Client: The target is the histidine utilization protein HutD: MTAAPMAAIPDHSRGDTAPSTSMRIVRGAALAAAPWKNGGGVTREVAVHPPGAGFDNFVWRVSVADVERSGPFSRFAGVDRTLVLLAGAGMQIADARGMAQTSLTAPFAFVQFPGELAIDAALVDGPTRDLNIMLRRGLATSAVELWHGPGEHRLDADTVLVFCAEGPIELTDGEGAFVRLDTMDTLRVDGARAWHCTVTGGGSAVAIGIRGAC

The starting nanobody, numbered sequentially along its chain, is: QVQLVESGGGLVQAGDSLRLACAASGILFILQTVGWFRQAPGKEREYIARINWSGTQTYYADSVKGRYTISRDNAKNTAYLQMNSLKPEDTANYYCAAGGRLSDLERPEAWDYWGQGTQVTVSS

Computed backbone of the complex, before any changes:
Amino acid sequence: MTAAPMAAIPDHSRGDTAPSTSMRIVRGAALAAAPWKNGGGVTREVAVHPPGAGFDNFVWRVSVADVERSGPFSRFAGVDRTLVLLAGAGMQIADARGMAQTSLTAPFAFVQFPGELAIDAALVDGPTRDLNIMLRRGLATSAVELWHGPGEHRLDADTVLVFCAEGPIELTDGEGAFVRLDTMDTLRVDGARAWHCTVTGGGSAVAIGIRGAC
Amino acid sequence: QVQLVESGGGLVQAGDSLRLACAASGILFILQTVGWFRQAPGKEREYIARINWSGTQTYYADSVKGRYTISRDNAKNTAYLQMNSLKPEDTANYYCAAGGRLSDLERPEAWDYWGQGTQVTVSS
């Protein structure tokens, strides 16, 4: 039941019906905390598609989990997952038999895996905070990248999410709109066709480009 | 302990093909992005290709695009690099890498685990 665990179109006026770009900020302080049934952590949903979707019918879901206790990962049939370490000393991830393990212990270390996989987390030293990206297999794909410090970025996706892992981040899009993100804030850009931005400041963000599969 | 072991290198002639393998142990292979790099004498380690956990997304350096194919077999804990139409300038020690962080994965610094390499020599 976990986890979870753990966003310019030049010419829409000429008979083309291309979707318009929309941008909104999802504030970290407004995210609803959902404690896990087993008491081992808390998940906050950052974004989901389609709007209002639950675990049975999301196409994709992005969340942040605070993992407070070692234990098994929840299993999600038909879902592909990306997990990014955002804070804490991290975890050792082992198969259920304990025969092999993988460290998730460096800043922004990440793993990707099928949601059916039977794996356990052993916390290295205290709680972790993790970004969790879930995609219904065959219905969506994602590209995930880290932005650190000032830079220019270009993405083309159905939705771009810019999750502020270490704030503040200041961002100006190609049409001059200004956005400030504090830690745990997310910029969501729907219809991100040839979307670009300039980032200033020294913060870090995880940028997620999500595309639906036809 | 994590081990990545490359194999399949050797001496071939220009125009030939080779298939490299990277066998992983001690690591949950299915959780890994896997990359291939090469290093010619006196040069920096050069990014060649990478493949995501499921094998559904592959990426290639321009210098090998169209000639090399990366693949993986998760049941065997092994990644492969099929190298076709080899040229003398492909001569290098070839390394596989695993374990990543969200940084520029074309840079060697983004990878935590490395094999010891397998030599590919292409004679003219």
């Amino acid at each position: 039941m976990t986890a979870a665990p753990m966003a310019a179109i030049p010419d829409h006026s000429r008979g083309d019906t291309a979707p318009s770009t929309s941008m909104r900020i999802v504030r970290g302080a407004a995210l609803a905390a959902a404690p896990w049934k087993n008491g081992g952590g808390v998940t906050r949903e950052v974004a989901v598609h389609p709007p209002g979707a639950g675990f049975d019918n999301f196409v994709w879901r992005v969340s942040v989990a605070d993992v407070e206790r070692s234990g098994p990962f929840s299993r999600f049939a038909g879902v592909d997952r990306t997990l990014v370490l955002l804070a804490g000393a991290g975890m050792q991830i082992a198969d259920a038999r304990g025969m092999a393990q993988t460290s998730l212990t460096a800043p922004f270390a990440f793993v990707q895996f099928p949601g059916e996989l039977a794996i356990d987390a052993a916390l290295v030293d205290g709680p972790t905070r993790d970004l969790n990206i879930m995609l219904r297999r065959g219905l969506a794909t994602s590209a995930v990248e880290l932005w650190h410090g000032p830079g220019e970025h270009r993405l083309d996706a159905d939705t771009v999410l810019v999750f502020c892992a270490e704030g503040p981040i200041e961002l100006t899009d190609g049409e001059g709109a200004f956005v400030r993100l504090d830690t745990m804030d997310t910029l969501r850009v729907d219809g991100a066709r040839a979307w670009h931005c300039t980032v200033t400041g020294g913060g870090s963000a995880v940028a997620i480009g999500i595309r639906g599969a036809c | 302990q994590v081990q990545l072991v490359e194999s399949g290198g050797g001496l071939v002639q220009a125009g030939d093909s080779l298939r490299l393998a990277c066998a992983a142990s001690g690591i949950l292979f299915i959780l890994q992005t896997v990359g291939w790099f090469r290093q010619a004498p006196g040069k920096e380690r050069e990014y060649i290709a990478r493949i995501n956990w499921s094998g559904t997304q592959t990426y290639y350096a321009d210098s090998v695009k169209g000639r090399y194919t990366i693949s993986r077999d998760n049941a065997k804990n092994t990644a492969y690099l099929q190298m076709n139409s080899l040229k003398p300038e492909d001569t290098a020690n070839y390394y596989c890498a695993a374990g990543g962080r969200l940084s520029d994965l074309e840079r060697p610094e983004a990878w935590d685990y490395w094999g010891q390499g397998t030599q590919v020599t292409v004679s003219s």

Consultant: All structures and binding outcomes here are computed by a prediction model, not measured.

Client: The first candidate has glycine in place of Gln32, asparagine in place of Gln57, lysine in place of Arg101 and aspartate in place of Glu106. How does it fare?

Consultant: In the starting design, Gln32 hydrogen-bonds to target Thr102 and Gln57 to the backbone of target Ser142. Arg101 rests on target Ala106, while Glu106 makes no lasting contact. The predicted effect is strongly negative, and no reliable binding arrangement emerges. Lost hydrogen bonds may contribute, but no mutation can be singled out.

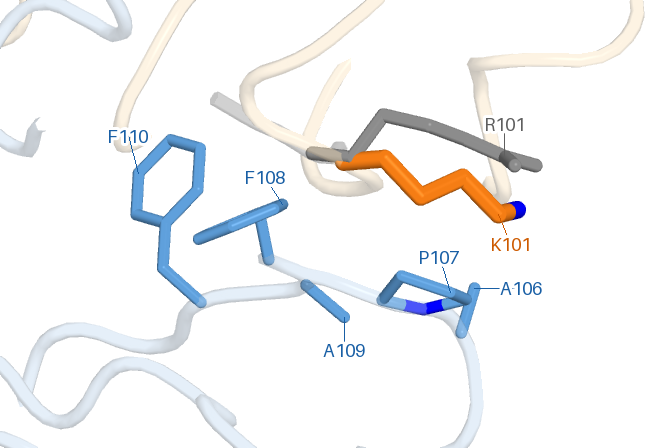
Lysine in place of Arg101 near target Ala106 to Phe110, with the old side chain gray, the new one orange and target residues blue. Dashes in these pictures mark polar contacts in a single prediction; the text follows the consensus of the predictions, so the two can differ.

Client: What about phenylalanine in place of Asp112, in CDR3?

Consultant: Asp112 has no stable contact with HutD. The result is a large predicted gain. The ring lies against target Ala106 and Ala109, and binder Leu31 gains a backbone hydrogen bond with target Gln112. Covering these small nonpolar residues probably suits a ring better than a charged group. This becomes the template, the design that later mutations build on.

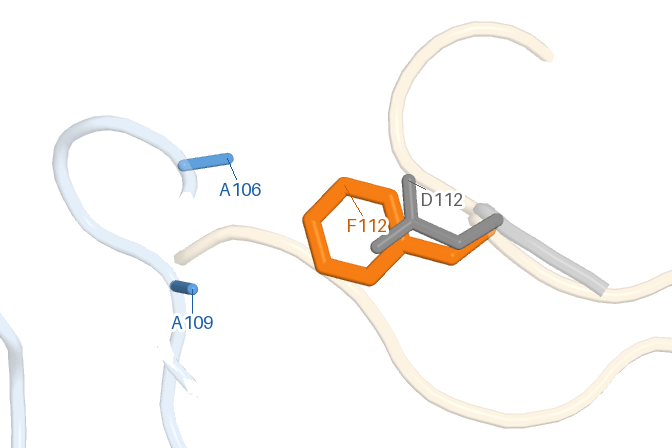
Phenylalanine in place of Asp112, with target Ala106 and Ala109.

Client: And glutamine in place of Leu28, with arginine in place of Ser103?

Consultant: Leu28, in CDR1, sits against target Ile93 to Asp95, Ala100 and Gln101, with a backbone hydrogen bond to target Thr102. Binder Ser103 grazes target Leu146. This candidate is expected to be a much weaker binder. Gln28 adds hydrogen bonds and Arg103 leans on Leu146, but binder Leu31 loses its backbone bond. Both mutations put polar groups by nonpolar surface, a possible cost.

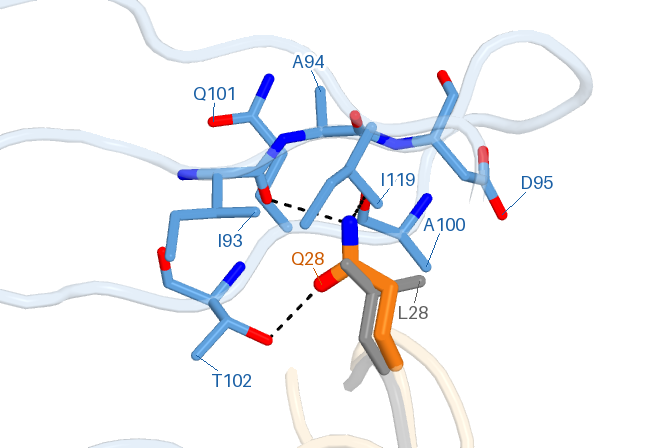
Glutamine in place of Leu28, with target Ile93 to Asp95 and Ala100 to Thr102.

Client: What does asparagine in place of Leu105 do?

Consultant: Leu105, in CDR3, lies against target Phe110. The mutation is predicted to diminish binding sharply. Asn105 makes no lasting contact, and the backbone bonds from binder Leu31 to target Gln112 and binder Gly100 to target Phe110 disappear. Nonpolar cover on that ring seems to steady the wider interface.

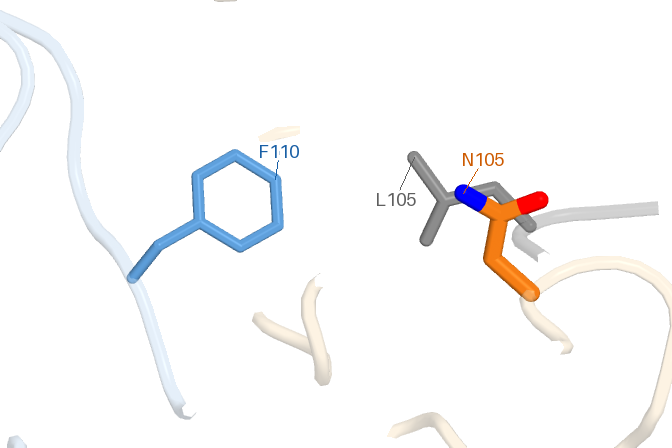
Asparagine in place of Leu105, with target Phe110.

Client: Suppose asparagine goes in place of both Gln32 and Arg101?

Consultant: Gln32 hydrogen-bonds to target Thr102, and Arg101 only skims target Ala106 to Phe110. The predicted effect is positive. Asn32 keeps the hydrogen bond, and Asn101 settles against target Phe108. Shorter side chains may fit more neatly, though the credit cannot be divided. Both join the template.

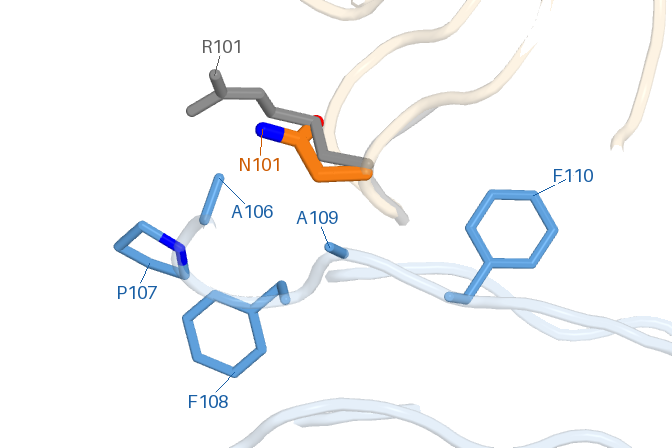
Asparagine in place of Arg101, with target Ala106 to Phe110.

Client: How about glutamine in place of Asn101 and methionine in place of Ser103?

Consultant: Asn101 rests on target Phe108, and binder Ser103 brushes target Leu146. The pair is far inferior by the score. The new glutamine touches target Ala109 and bonds to the backbones of target Ser103 and Phe110, while the methionine meets target Phe110 and Leu146. These plausible contacts leave the loss unexplained.

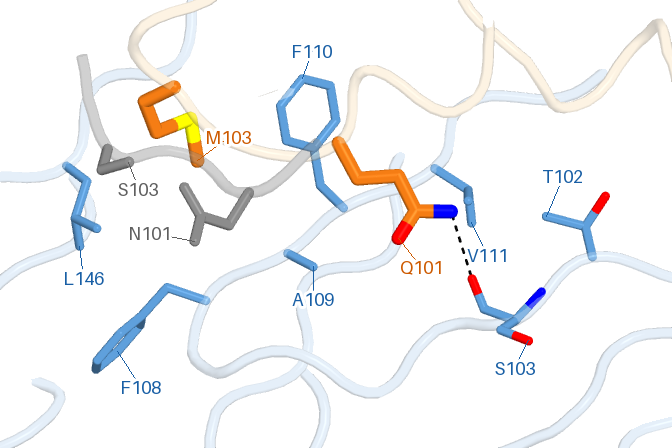
Glutamine in place of Asn101 and methionine in place of Ser103, with target residues including Phe108 to Phe110 and Leu146.

Client: What happens with phenylalanine in place of Leu28 and serine in place of Asn101?

Consultant: Leu28 covers the patch around target Ile93 and Ala100, and Asn101 meets target Phe108. There is a predicted loss. Phe28 reaches target Leu117 and Ile119 but leaves Ile93, and Ser101 trades Phe108 for a hydrogen bond to the backbone of target Pro107. Either surrendered contact could matter.

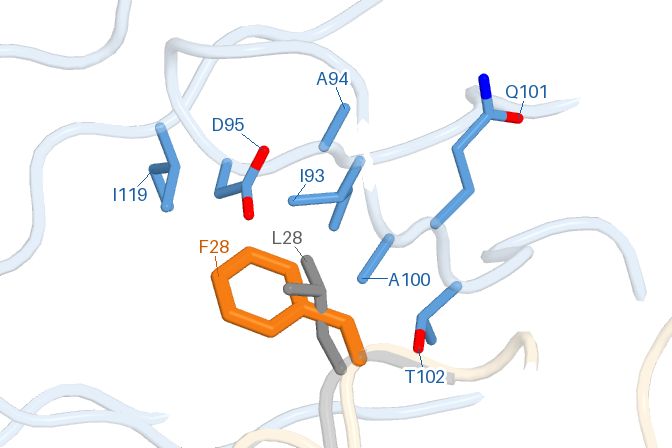
Phenylalanine in place of Leu28, with target Ile93 to Asp95, Ala100 to Thr102 and Ile119.

Client: And valine in place of Leu102?

Consultant: This CDR3 leucine nestles among target Val84, Phe110, Val144 and Val206, and its backbone bonds to that of target Phe108. Valine brings a large predicted loss. It touches only Phe110 and Leu146, the backbone bond goes, and binder Thr33 and Asn101 lose contacts too. Valine is probably too short to fill this hydrophobic pocket.

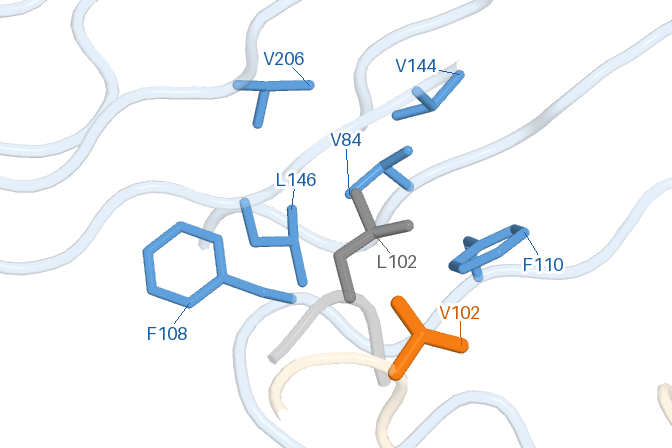
Valine in place of Leu102, with target Val84, Phe108, Phe110, Val144, Leu146 and Val206.

Client: Take tryptophan in place of Leu28, threonine in place of Asn32, isoleucine in place of Leu102 and serine in place of Tyr113. What then?

Consultant: The leucines occupy the target's Ile93 patch and Val84 pocket, Asn32 bonds to target Thr102, and Tyr113 just reaches target Ser103. The candidate is expected to be a far weaker binder, and the model cannot place it with confidence. Disturbing both leucine sites at once may be too much.

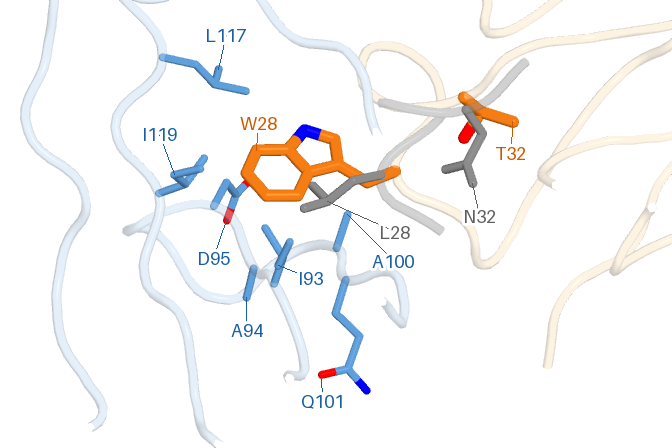
Tryptophan in place of Leu28 and threonine in place of Asn32, with target residues including Ile93, Ala100 and Leu117.

Client: What of glutamine in place of Leu28, tryptophan in place of both Thr33 and Leu105, and tyrosine in place of Gly100?

Consultant: Leu28 lies on the target's Ile93 patch. Thr33 and Leu105 flank target Phe110, whose backbone bonds to Gly100. The predicted effect is heavily negative, with no trustworthy pose. So many large rings may crowd Phe110, although Gln28 also appeared in an earlier losing candidate.

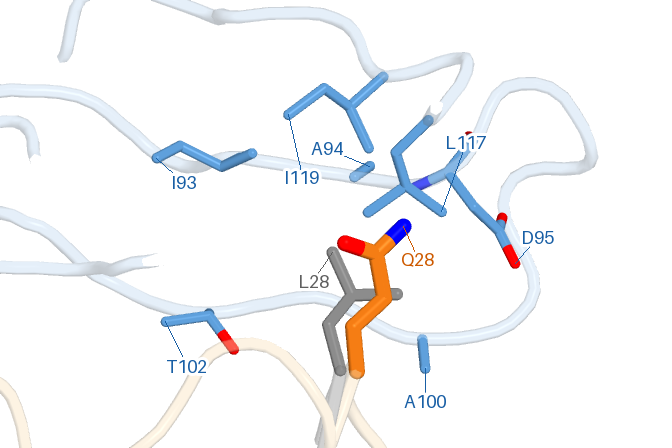
Glutamine in place of Leu28, overlaid on the template's pose, with target residues including Ile93, Ala100 and Thr102.

Client: How does a candidate do with isoleucine in place of Leu28, methionine in place of Leu31, proline in place of Thr33 and tyrosine in place of Ser103?

Consultant: Leu28 covers the target's Ile93 patch, and Leu31 contacts target Ile93, Thr102, Val111 and Phe113. Thr33 meets target Phe110, and binder Ser103 grazes target Leu146. Together the mutations are predicted to boost binding. Ile28 holds the patch and adds a backbone bond with target Gln101, Met31 extends to target Leu117 and Ile119, and Pro33 stays on Phe110. Tyr103 spreads over target Phe108, Leu146 and His148, while binder Asn101 slips off Phe108. Broader hydrophobic coverage is a likely reason, though no mutation is isolated. This is the new template.

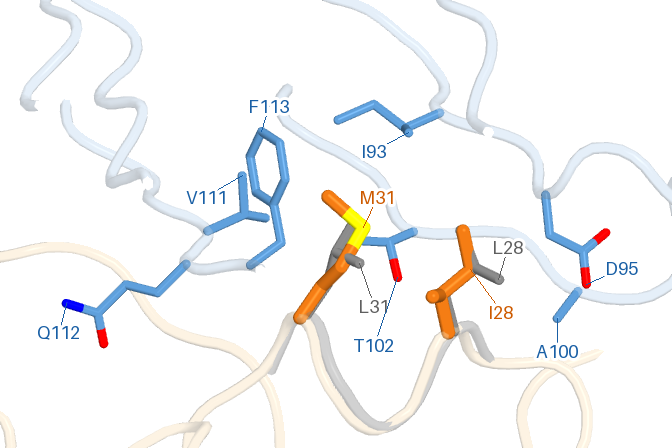
Isoleucine in place of Leu28 and methionine in place of Leu31, with target residues including Ile93, Thr102, Val111 and Phe113.

Client: What about threonine in place of Leu102?

Consultant: Leu102 fills the target's Val84 pocket, now touching Leu146 as well. Threonine is inferior by the score. It keeps no steady contact, binder Pro33 leaves target Phe110, and binder Met31 and Gly100 lose their backbone bonds. Like valine, it probably lacks the reach, and it is polar besides.

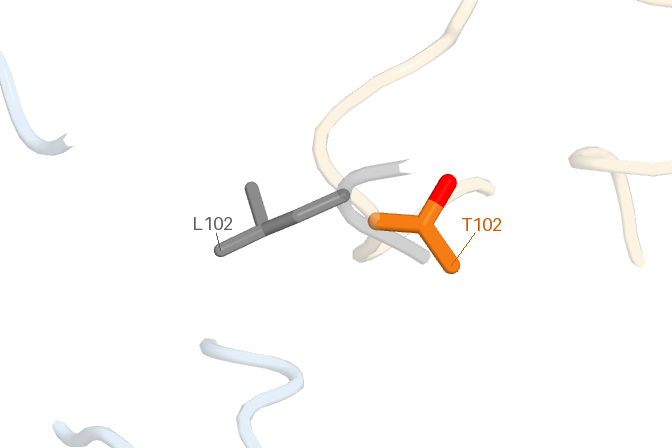
Threonine in place of Leu102, with the old binder overlaid on the new pose and no target residue near enough to draw.

Client: And lysine in place of Ile27, with histidine in place of Leu105?

Consultant: Ile27 lightly touches target Ala100 to Thr102, and Leu105 rests on target Phe110. The predicted loss is large, and the binder shifts. Lys27 skims target Met99 and Ala100, and His105 still meets Phe110. However, binder Gly26 loses its backbone bond with target Gln101, and binder Ile28 leaves target Ile93 and Ala94. CDR1 appears to loosen, and either mutation could be responsible.

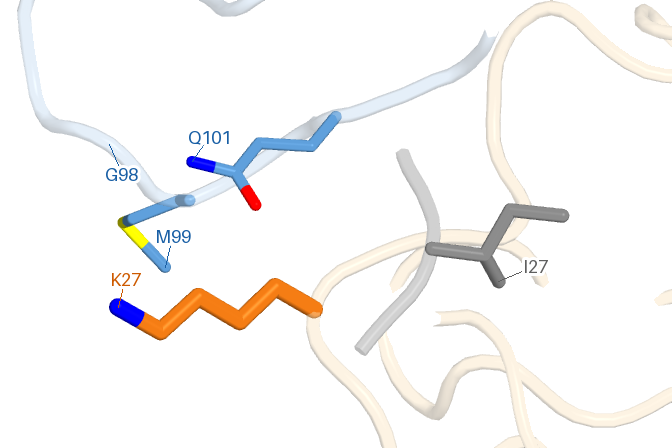
Lysine in place of Ile27, with the old binder overlaid on the new pose, near target Gly98, Met99 and Gln101.

Client: What does histidine in place of Leu102 give?

Consultant: The leucine is seated among target Val84, Phe110, Val144, Leu146 and Val206. Histidine is expected to make a weaker binder. It touches Phe110 and bonds to its backbone but misses the rest of the pocket, and the same neighboring contacts vanish as with threonine. A flat, polar ring seems a poor match for this cavity.

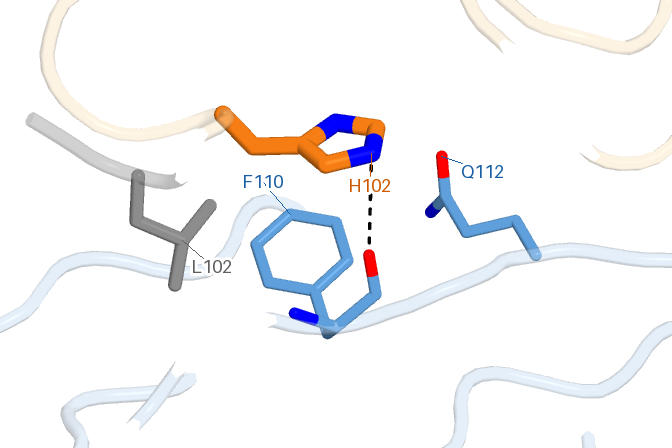
Histidine in place of Leu102, with target Phe110 and Gln112.

Client: How about isoleucine in place of Leu102 and asparagine in place of Tyr103?

Consultant: Leu102 occupies that same pocket, and Tyr103 covers target Phe108, Leu146 and His148. The predicted effect is negative. Ile102 touches target Phe110, Val144 and Glu145 but misses Val84 and Val206. Asn103 keeps only Leu146, adding a bond to its backbone. Leucine's shape may matter as well as its hydrophobicity, though losing the tyrosine ring could also explain this.

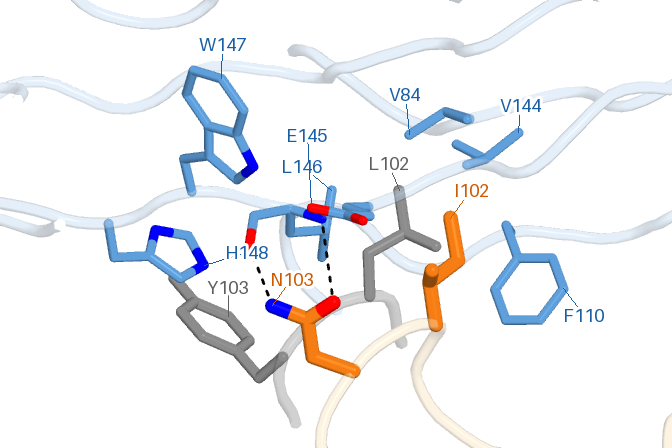
Isoleucine in place of Leu102 and asparagine in place of Tyr103, with target Val84, Phe110 and Val144 to His148.

Client: Consider serine in place of Gly26, alanine in place of Asn32, glutamine in place of Asn101 and arginine in place of Leu102. What is predicted?

Consultant: Gly26 bonds to the backbone of target Gln101, and Asn32 to target Thr102. Asn101 skims target Pro107 to Phe110, and Leu102 fills the pocket. The candidate is far inferior by the score and has no dependable pose. A charge at the hydrophobic pocket is one suspect, but the other mutations may contribute.

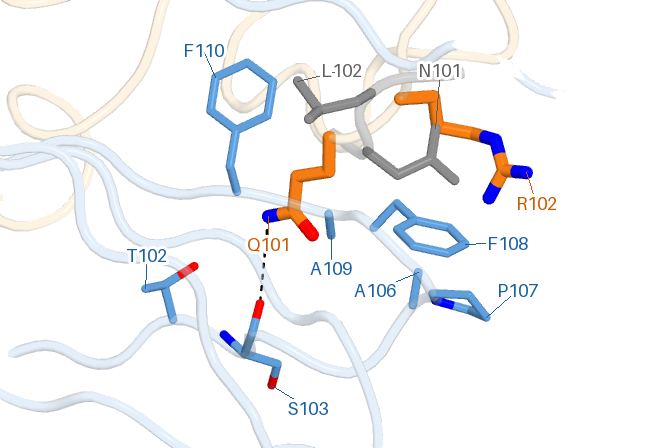
Arginine in place of Leu102 and glutamine in place of Asn101, with target residues including Ala106 to Phe110.

Client: And histidine in place of Trp53, with isoleucine in place of Gly100?

Consultant: Trp53, in CDR2, spans target Asp80 and Gln112 to Pro114, while Gly100 pairs with the backbone of target Phe110. These mutations are predicted to diminish binding greatly. His53 retains only Gln112 and Phe113, and Ile100 presses on Phe110 without the backbone bond. The smaller ring, the added bulk at position 100, or both may be to blame.

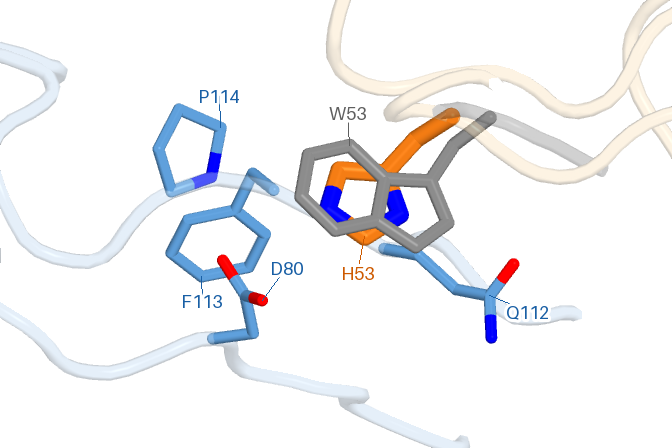
Histidine in place of Trp53, with target Asp80 and Gln112 to Pro114.

Client: What about arginine in place of Met31?

Consultant: Met31 lies among target Ile93, Val111, Phe113, Leu117 and Ile119, with a backbone bond to target Gln112. The predicted loss is large, and no convincing complex forms. Leucine and methionine both fit here, so burying a charge is the likely problem.

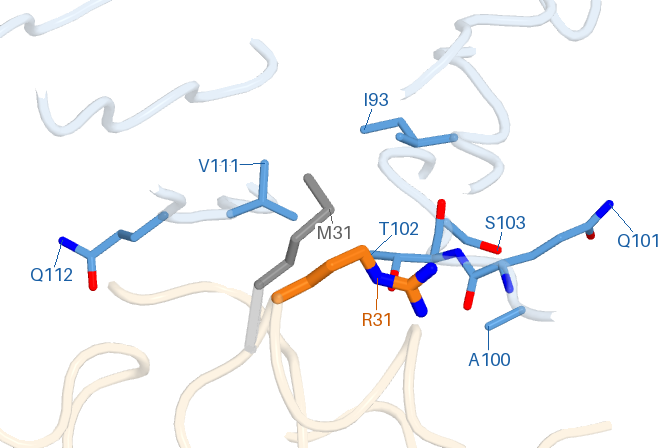
Arginine in place of Met31, overlaid on the template's pose, with target residues including Ile93, Val111 and Gln112.

Client: Which design comes out best overall?

Consultant: The template carrying Ile28, Met31, Asn32, Pro33, Asn101, Tyr103 and Phe112. It is expected to be a much stronger binder than the start, and its interface is modelled with confidence: QVQLVESGGGLVQAGDSLRLACAASGIIFIMNPVGWFRQAPGKEREYIARINWSGTQTYYADSVKGRYTISRDNAKNTAYLQMNSLKPEDTANYYCAAGGNLYDLERPEAWFYWGQGTQVTVSS

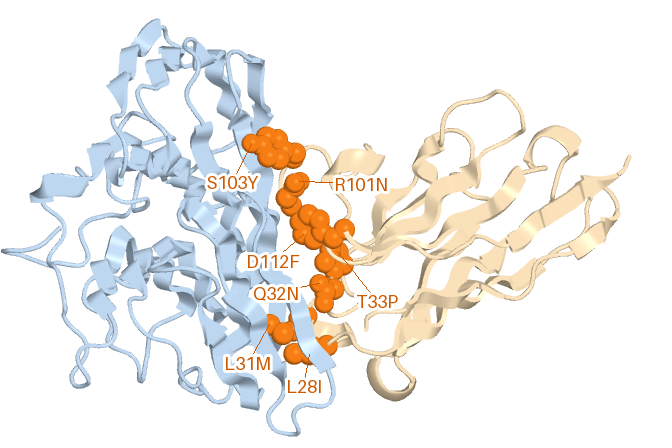
The whole final complex, with the target pale blue, the binder pale orange and side chains that differ from the start as orange spheres.

Client: So what does HutD want from a binder?

Consultant: The predictions favor hydrophobic side chains fitted to two sites. In CDR1, isoleucine or leucine at 28 and methionine or leucine at 31 cover the surface around target Ile93. In CDR3, leucine at 102 fills the pocket by target Val84 and Val206, and every replacement tried scores lower. Leu105 covers target Phe110, and Phe112 covers target Ala106 and Ala109. The best design also has broad rings at 53 and 103, though neither is tested alone.

Backbone hydrogen bonds from binder positions 26, 28, 31, 100 and 102 appear to hold the loops against the target, helped by Asn32 and Gln57. The predictions argue against charge at 31, a short polar residue at 105, anything smaller or more polar at 102 and, less certainly, bulk at 100. New hydrogen bonds do not appear to repay lost hydrophobic contact.